# Reading an antibody interface with a Clostridium DUF4351 protein

The target, a DUF4351 domain-containing protein from Clostridium (possibly one domain of it): MFIRPRYKREGNKEGKSELLITQLIKRFNGLSDYYIENIENLPEESIDLIVTNIFDLEKIEDIKKYL

The starting antibody Fv: VH: EVQLQESGPGLVKPGGSLSLSCAASGFTVSRAYMSWVRQTPERGLEWVAYITGSGLTLYAPSTVKGRFTVSRDNAKNTLYLQMNSLTSEDTAVYYCAARRFGSRSRFDYWGQGTLVTVSS VL: DIQMTQSPASLSASVGDRVTITCRASENIDKGLAWYQQKPGKSPKLLVYNANKLAEGVPSRFSGSGSGTDFSLTISSLQPEDFATYYCQHEPVGNTTFGSGTKLEIK

Predicted complex (target, then binder):
């Protein structure tokens, strides 16, 4: 783990993105590197929005509107 | 410097069990997607199991489901593969691999591989 | 499961040649495809991830392309160290599959 100047807020985002990625892997029985990379680059607000709407996702491609 | 070191080679009879280990240095195993991949000349590369940073485990569906268990010991920074009910089809070189995705700390490291032989 | 059909199975070429290896997925995988190089007695080495992004330390003569179901790896000018077996991989965390490999041999 790197130490970064904004690590507290980014650490919070990194925790949220890791949890979201894990949930998506479990829900869709896998998740490609493409989606993992895009999710890790999202701002925290977008991650929160995906989490809020996760049960409305019918297929992994539905996440693209948040990316 | 990142290193992955699998346990030494194993010989086991059909029906037997074997536990593989993979000691990691230079990174924390809970911060990577850790996996086992095996290889034979006949079947090429086959994914066996993943364990994610959060501890979610996933297994190749047809051959290894129910017989193999991946785990890790964060205090020892070590990945394990428990293999039960082995058959000759499980003979392969087994690689430990670590992959981290994303733009901040992308890496892909593999151990040297360890030969598992299942033979009478 | 997604099947990865890799071709050709083997290829002979000379130093300096441009070669292209292809991989086809049985269904759409977007850009979730990686390419690996493996030399005898060694573990695989990641060359390309996300279909077209070069891994750290990989020479610029390697390039990947494609999206959806059809993908290729190109080596623009073969070097002696490039003679190896190349594998494509559908790379989810999860149920991943590898192609059967392309053995690139010196002519």
């Amino acid at each position: 783990m790197f130490i970064r100047p904004r690590y507290k807020r980014e650490g919070n985002k990194e925790g949220k993105s890791e949890l979201l990625i894990t949930q998506l892997i479990k829900r869709f029985n896998g998740l490609s590197d493409y989606y993992i990379e895009n999710i890790e680059n999202l701002p925290e607000e977008s991650i929160d929005l995906i989490v809020t709407n996760i049960f409305d996702l019918e297929k992994i491609e539905d996440i693209k509107k948040y990316l | 410097e990142v290193q992955l070191q699998e346990s030494g080679p194993g010989l086991v009879k059909p029906g037997g069990s074997l536990s593989l280990s993979c000691a990691a240095s230079g990174f924390t195993v809970s911060r990577a997607y850790m996996s086992w991949v095996r290889q034979t000349p006949e079947r090429g590369l086959e994914w066996v199991a993943y364990i994610t940073g959060s501890g979610l485990t996933l297994y190749a569906p047809s051959t290894v489901k129910g017989r193999f268990t991946v785990s890790r010991d964060n205090a020892k920074n070590t990945l394990y593969l428990q293999m039960n009910s082995l058959t000759s089809e499980d003979t392969a070189v087994y690689y430990c691999a670590a992959r981290r995705f994303g733009s901040r700390s992308r890496f892909d490291y593999w151990g040297q591989g360890t030969l598992v032989t299942v033979s009478s | 499961d997604i099947q990865m059909t890799q071709s050709p199975a083997s290829l002979s070429a000379s130093v300096g040649d441009r070669v292209t290896i292809t991989c086809r997925a049985s269904e759409n995988i977007d850009k979730g495809l990686a390419w690996y190089q493996q030399k005898p007695g060694k573990s695989p080495k990641l060359l390309v991830y996300n279909a077209n992004k070069l891994a750290e330390g990989v020479p610029s003569r390697f390039s990947g392309s494609g999206s959806g179901t059809d993908f290729s790896l190109t080596i623009s000018s073969l070097q002696p160290e490039d003679f190896a077996t190349y594998y494509c991989q559908h790379e989810p965390v999860g149920n991943t599959t590898f192609g059967s490999g392309t053995k690139l041999e010196i002519k």

Nothing here has been made or assayed: all structures and binding effects are computed. Numbering is sequential along each chain, and antibody residues are marked heavy or light.

The site spans target helices and a connecting loop. Target Ile21, Ile25, Leu31 and Ile36 offer a hydrophobic surface, while target Glu18, Asp33, Glu37 and Glu40 bring negative charge. Each step is compared with the current lead, initially the starting design.

## 1. Heavy 56 and light 32

What happens when heavy p.Leu56Lys is combined with light p.Gly32Ala?

Prediction: The pair underperforms in silico. Heavy Leu56, in CDR-H2, rests against target Thr22, Ile25 and Lys26, while light Gly32 only grazes target Ser32. A lysine beside target Lys26 may be repelled, but the variant cannot be placed reliably, and either substitution could be responsible.

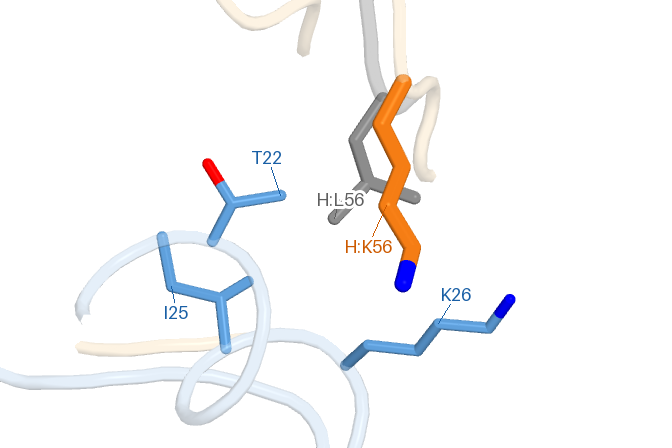
Heavy p.Leu56Lys laid onto the lead's pose near target Thr22, Ile25 and Lys26, with the old side chain gray, the new one orange and target residues blue. The close-ups each come from a single predicted structure, whose polar contacts are dashed; the discussion ignores those that don't recur across predictions.

## 2. Heavy 102

How does heavy p.Gly102Arg fare in CDR-H3?

Prediction: The calculation is essentially indifferent, so the lead stays. The glycine's backbone hydrogen bond to target Glu40 disappears, and arginine finds no lasting partner despite the acidic site. Heavy Tyr33 and Ser54 gain packing against target Ile21 and Thr22, respectively, while heavy Arg106 loses its salt bridge to target Glu37. These shifts may cancel.

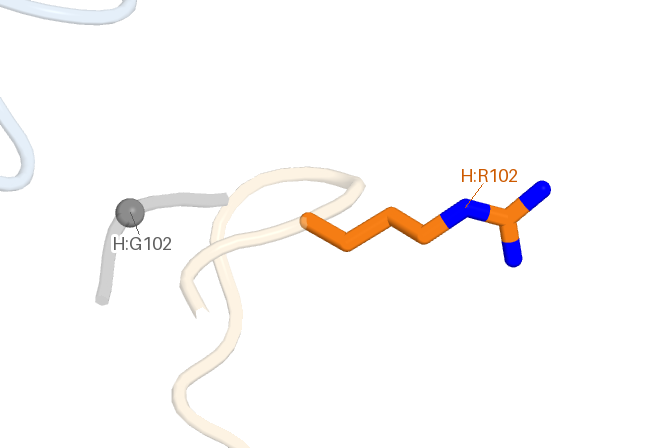
Heavy p.Gly102Arg, with the old binder laid onto the new pose and no target residue near enough to draw.

## 3. Light 30

What does light p.Asp30Asn do in CDR-L1?

Prediction: It is predicted to impair binding. The aspartate hydrogen-bonds to target Tyr35 and forms a salt bridge with target Lys64, though it also lies near target Glu61. Asparagine keeps the size and removes the charge. Its contacts are uncertain, but the salt bridge seems to outweigh the neighboring repulsion.

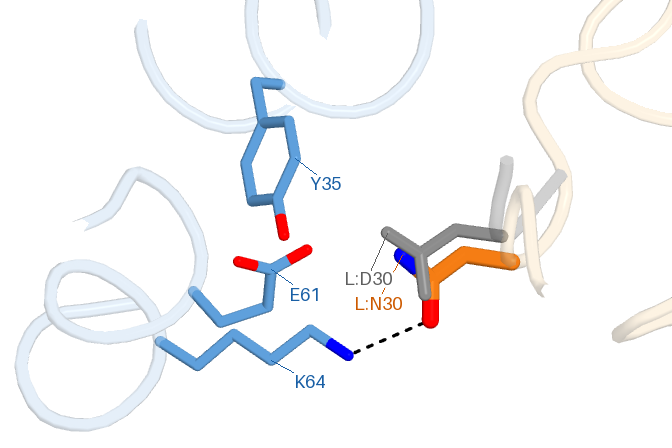
Light p.Asp30Asn beside target Tyr35, Glu61 and Lys64.

## 4. Heavy 33

What follows from heavy p.Tyr33Val in CDR-H1?

Prediction: Valine is disfavored by the calculation. The tyrosine only brushes target Ile21, Ile25 and Ile36, and the variant has no dependable pose. Valine is hydrophobic, but it may be too short for a surface that tyrosine only just reaches.

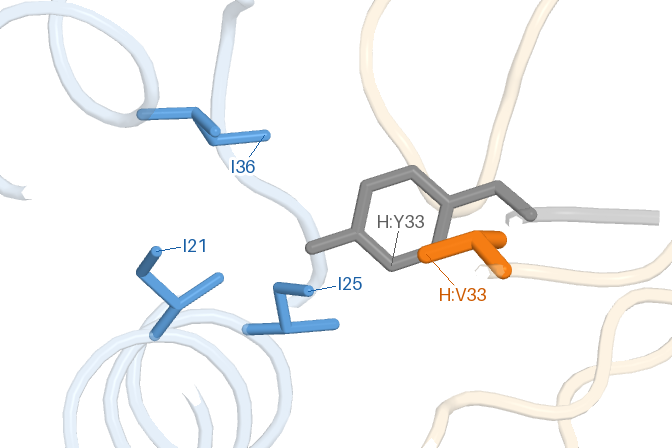
Heavy p.Tyr33Val with target Ile21, Ile25 and Ile36.

## 5. Heavy 33 and 56

How about heavy p.Tyr33Leu together with heavy p.Leu56Ala?

Prediction: This combination underperforms the current lead in silico. It removes the ring near the target's three isoleucines and trims the side chain covering target Thr22, Ile25 and Lys26. Less buried hydrophobic surface is a plausible cause, although the new contacts are unresolved and the two effects cannot be separated.

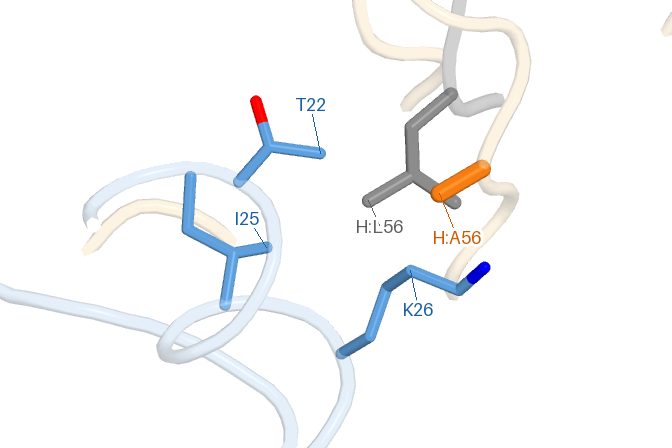
Heavy p.Leu56Ala facing target Thr22, Ile25 and Lys26.

## 6. Heavy 102

What would you expect from heavy p.Gly102Val?

Prediction: Modelled binding is about the same, and the lead stands. Like arginine, valine makes no persistent contact, and the bonds from this position to target Glu40 and from heavy Arg106 to target Glu37 are lost. In exchange, heavy Tyr33, Arg99 and Arg104 meet target Ile21, Asp33 and Asn41, respectively. Two very different replacements behave alike, suggesting that a side chain here contributes little.

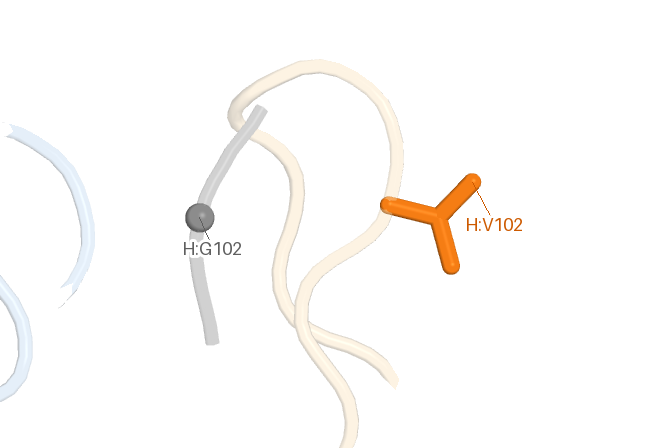
Heavy p.Gly102Val, with the old binder laid onto the new pose and no target residue within drawing range.

## 7. Heavy 56 and 103

Where do heavy p.Leu56Asp and heavy p.Ser103Tyr take the design?

Prediction: The calculation disfavors them. Aspartate puts a charge where leucine covers target Ile25, and burying a charge is usually costly. Tyrosine adds bulk where serine skims target Asn41. With no trustworthy model of the variant complex, either remains a possible cause.

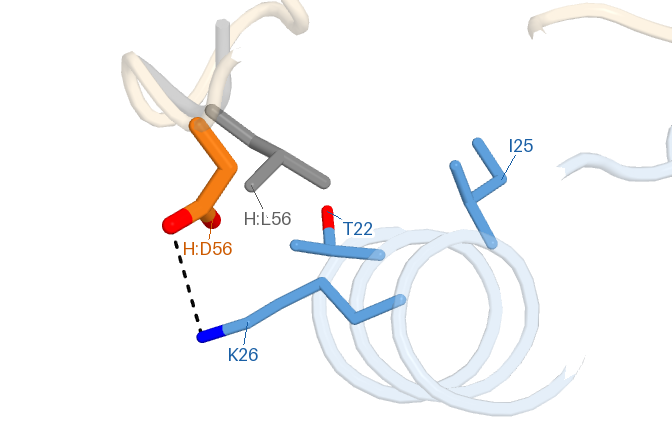
Heavy p.Leu56Asp near target Thr22, Ile25 and Lys26.

## 8. Heavy 56 and 104

What about heavy p.Leu56Phe with heavy p.Arg104Leu?

Prediction: The pair roughly ties in silico and is not carried forward. Phenylalanine keeps leucine's contacts with target Thr22, Ile25 and Lys26, suggesting that this patch accepts another large hydrophobic group. Neither residue at heavy 104 holds on to the target.

Elsewhere, heavy Tyr33 meets target Ile21, and heavy Thr52 and the heavy Gly53 backbone gain hydrogen bonds to target Thr22 and Glu18, respectively. Against that, heavy Phe101 leaves target Asp33 and Ile36, and heavy Arg106 loses target Glu37.

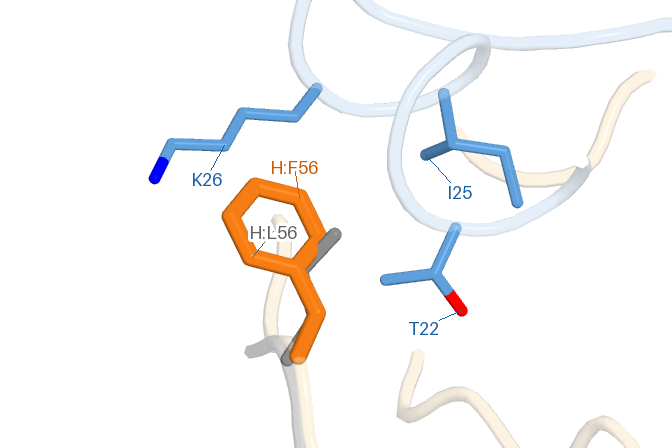
Heavy p.Leu56Phe with target Thr22, Ile25 and Lys26.

## 9. Heavy 56

What does heavy p.Leu56Lys do on its own?

Prediction: Lysine alone is predicted to impair binding. Leucine's fit against target Thr22, Ile25 and Lys26 gives way to an uncertain pose, so the result of step 1 need not involve the light chain. Across the variants tried here, bulk without charge appears to suit this patch.

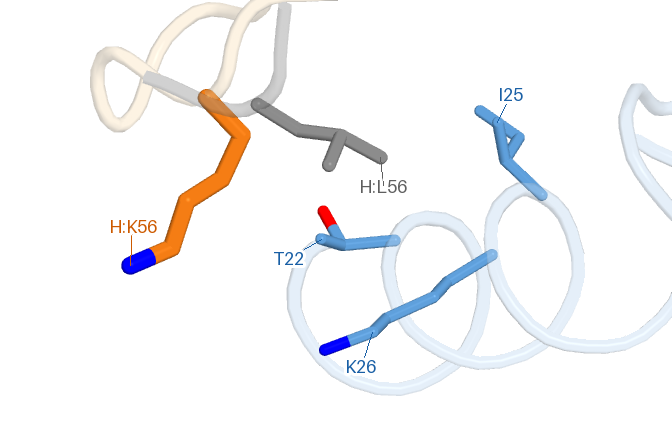
Heavy p.Leu56Lys beside target Thr22, Ile25 and Lys26.

## 10. Light 30 and 91

How does the design respond to light p.Asp30Ser plus light p.Glu91Arg?

Prediction: It underperforms in silico. Light Glu91, in CDR-L3, lies against the like-charged target Asp33, so arginine looks chemically reasonable. Serine, however, cannot keep the salt bridge to target Lys64. That loss would echo step 3, but the pose is unreliable and neither substitution is isolated.

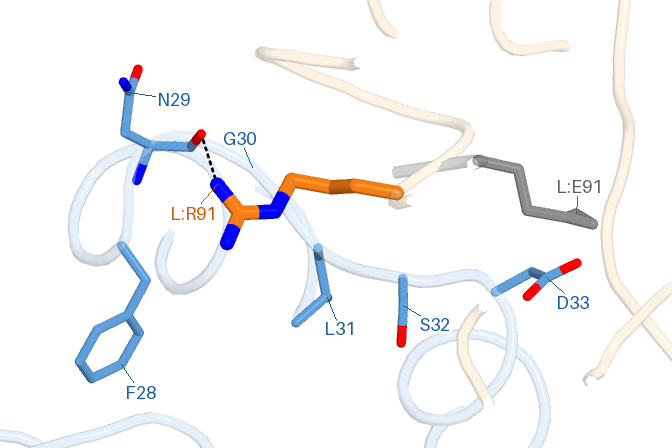
Light p.Glu91Arg alongside target Phe28 through Asp33.

## 11. Light 53 and 93

What comes of light p.Lys53Phe and light p.Val93Glu?

Prediction: Together they are disfavored by the calculation. Light Lys53, in CDR-L2, forms a salt bridge with target Glu37. Light Val93 nestles against target Ile25 and Ile36 and shares a backbone hydrogen bond with target Leu31. The new arrangement is unclear, but removing an ion pair and placing an acid among isoleucines could both be costly.

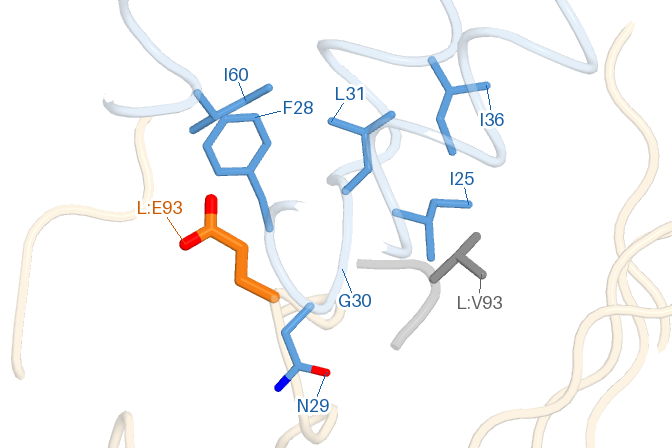
Light p.Val93Glu laid onto the lead's pose, among target residues including Ile25, Leu31 and Ile36.

## 12. Heavy 54 and light 91

What happens with heavy p.Ser54Arg and light p.Glu91Arg?

Prediction: The pair outperforms the starting design in silico and becomes the current lead. In CDR-H2, serine's hydrogen bond to target Thr22 gives way to an arginine that lies along target Glu18 and Leu19, forms a salt bridge with that glutamate and hydrogen-bonds to the target Gly15 backbone.

Light Arg91 only skims target Leu31 and Ser32, but the acid beside target Asp33 is gone. Heavy Leu58 gains contact with target Ile25, while heavy Arg106 loses its bridge to target Asp33. Better charge matching plausibly explains the result, though neither arginine can claim it alone.

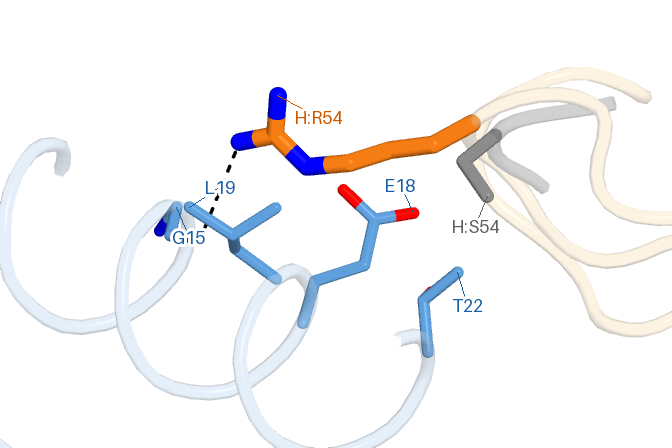
Heavy p.Ser54Arg with target Gly15, Glu18, Leu19 and Thr22.

## 13. Heavy 58 and 99

How do heavy p.Leu58Arg and heavy p.Arg99Met fare?

Prediction: They are predicted to impair binding severely and are dropped. In the current lead, heavy Leu58 covers target Ile25 and heavy Arg99 forms a salt bridge with target Asp33. The variant cannot be positioned with confidence, but it probably suffers from adding charge at a hydrophobic contact, removing it at an acidic one, or both.

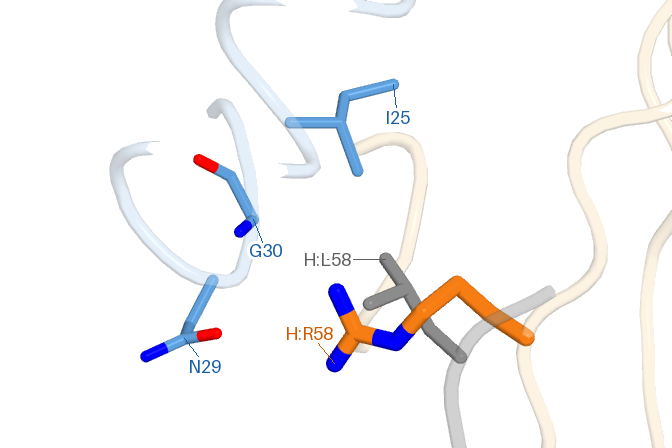
Heavy p.Leu58Arg near target Ile25, Asn29 and Gly30.

## 14. Light 92

What does light p.Pro92Phe do in CDR-L3?

Prediction: It is strongly favored by the calculation and joins the current lead. Proline touches target Asp33, whereas phenylalanine spreads across target Gly30, Leu31 and Ser32. Neighboring light Arg91 also gains a backbone-to-backbone hydrogen bond with target Asp33. This single substitution earns the credit, probably because the ring covers more of the target loop and replacing proline lets the backbone adjust.

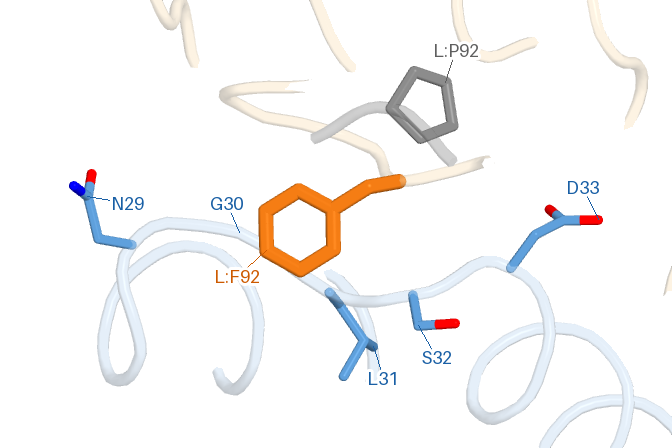
Light p.Pro92Phe alongside target Asn29 through Asp33.

## 15. Heavy 33 and 104

What would you expect from heavy p.Tyr33Trp with heavy p.Arg104Leu?

Prediction: The pair is predicted to improve binding, and both are kept. In the lead, tyrosine contacts target Ile21 and Ile36. Tryptophan instead lies against target Glu18, Ile21 and Ile25 and hydrogen-bonds to the glutamate, as suits a broad ring with a donor nitrogen.

At heavy 104, an unengaged arginine becomes a leucine touching target Ile36 and Glu40, with a backbone hydrogen bond to the latter. Heavy Arg54 recovers its bond to target Gly15 but loses contact with target Thr22, and light Lys31 leaves target Tyr34. The same leucine finds no partner in step 8, so its role seems to depend on context, and the credit cannot be divided.

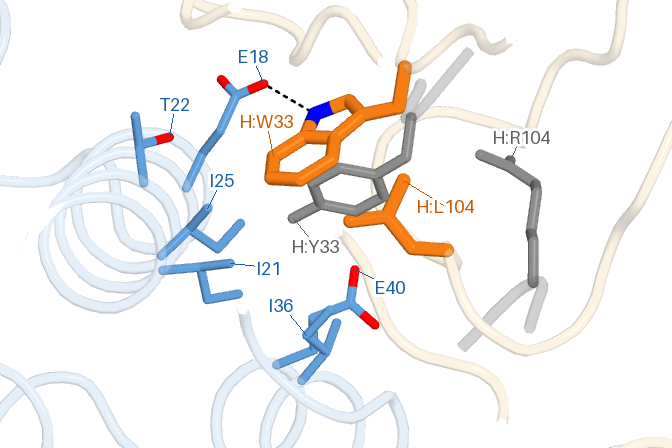
Heavy p.Tyr33Trp and p.Arg104Leu with target Glu18, Ile21, Thr22, Ile25, Ile36 and Glu40.

## What this target wants

The best design comes from step 15. It carries heavy p.Tyr33Trp, p.Ser54Arg and p.Arg104Leu with light p.Glu91Arg and p.Pro92Phe. It far outperforms the start in silico, with moderate confidence in the modelled interface.

Its sequence: VH: EVQLQESGPGLVKPGGSLSLSCAASGFTVSRAWMSWVRQTPERGLEWVAYITGRGLTLYAPSTVKGRFTVSRDNAKNTLYLQMNSLTSEDTAVYYCAARRFGSLSRFDYWGQGTLVTVSS VL: DIQMTQSPASLSASVGDRVTITCRASENIDKGLAWYQQKPGKSPKLLVYNANKLAEGVPSRFSGSGSGTDFSLTISSLQPEDFATYYCQHRFVGNTTFGSGTKLEIK

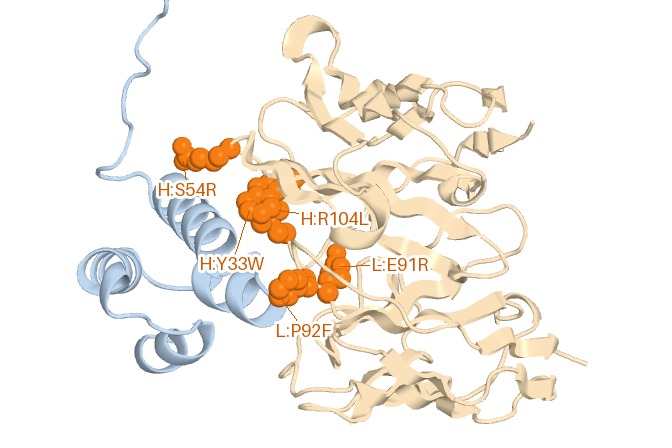
The final complex, with the target pale blue, the binder pale orange and side chains that differ from the start as orange spheres.

The predictions favor hydrophobic side chains at heavy 56, heavy 58 and light 93 around target Ile25, and most clearly an aromatic ring at light 92 along the target loop. They also favor tryptophan at heavy 33 together with leucine at heavy 104.

Around that core, the favored design pairs opposite charges: heavy Arg54 with target Glu18, heavy Arg99 and light Arg91 with target Asp33, light Lys53 with target Glu37, and light Asp30 with target Lys64.

The calculations argue against shrinking heavy 33, charging heavy 56 or neutralizing light 30. Paired substitutions also caution against charge at heavy 58 or light 93, and against losing it at heavy 99 or light 53. Extra positive charge without a partner, as at heavy 102, brings no predicted gain.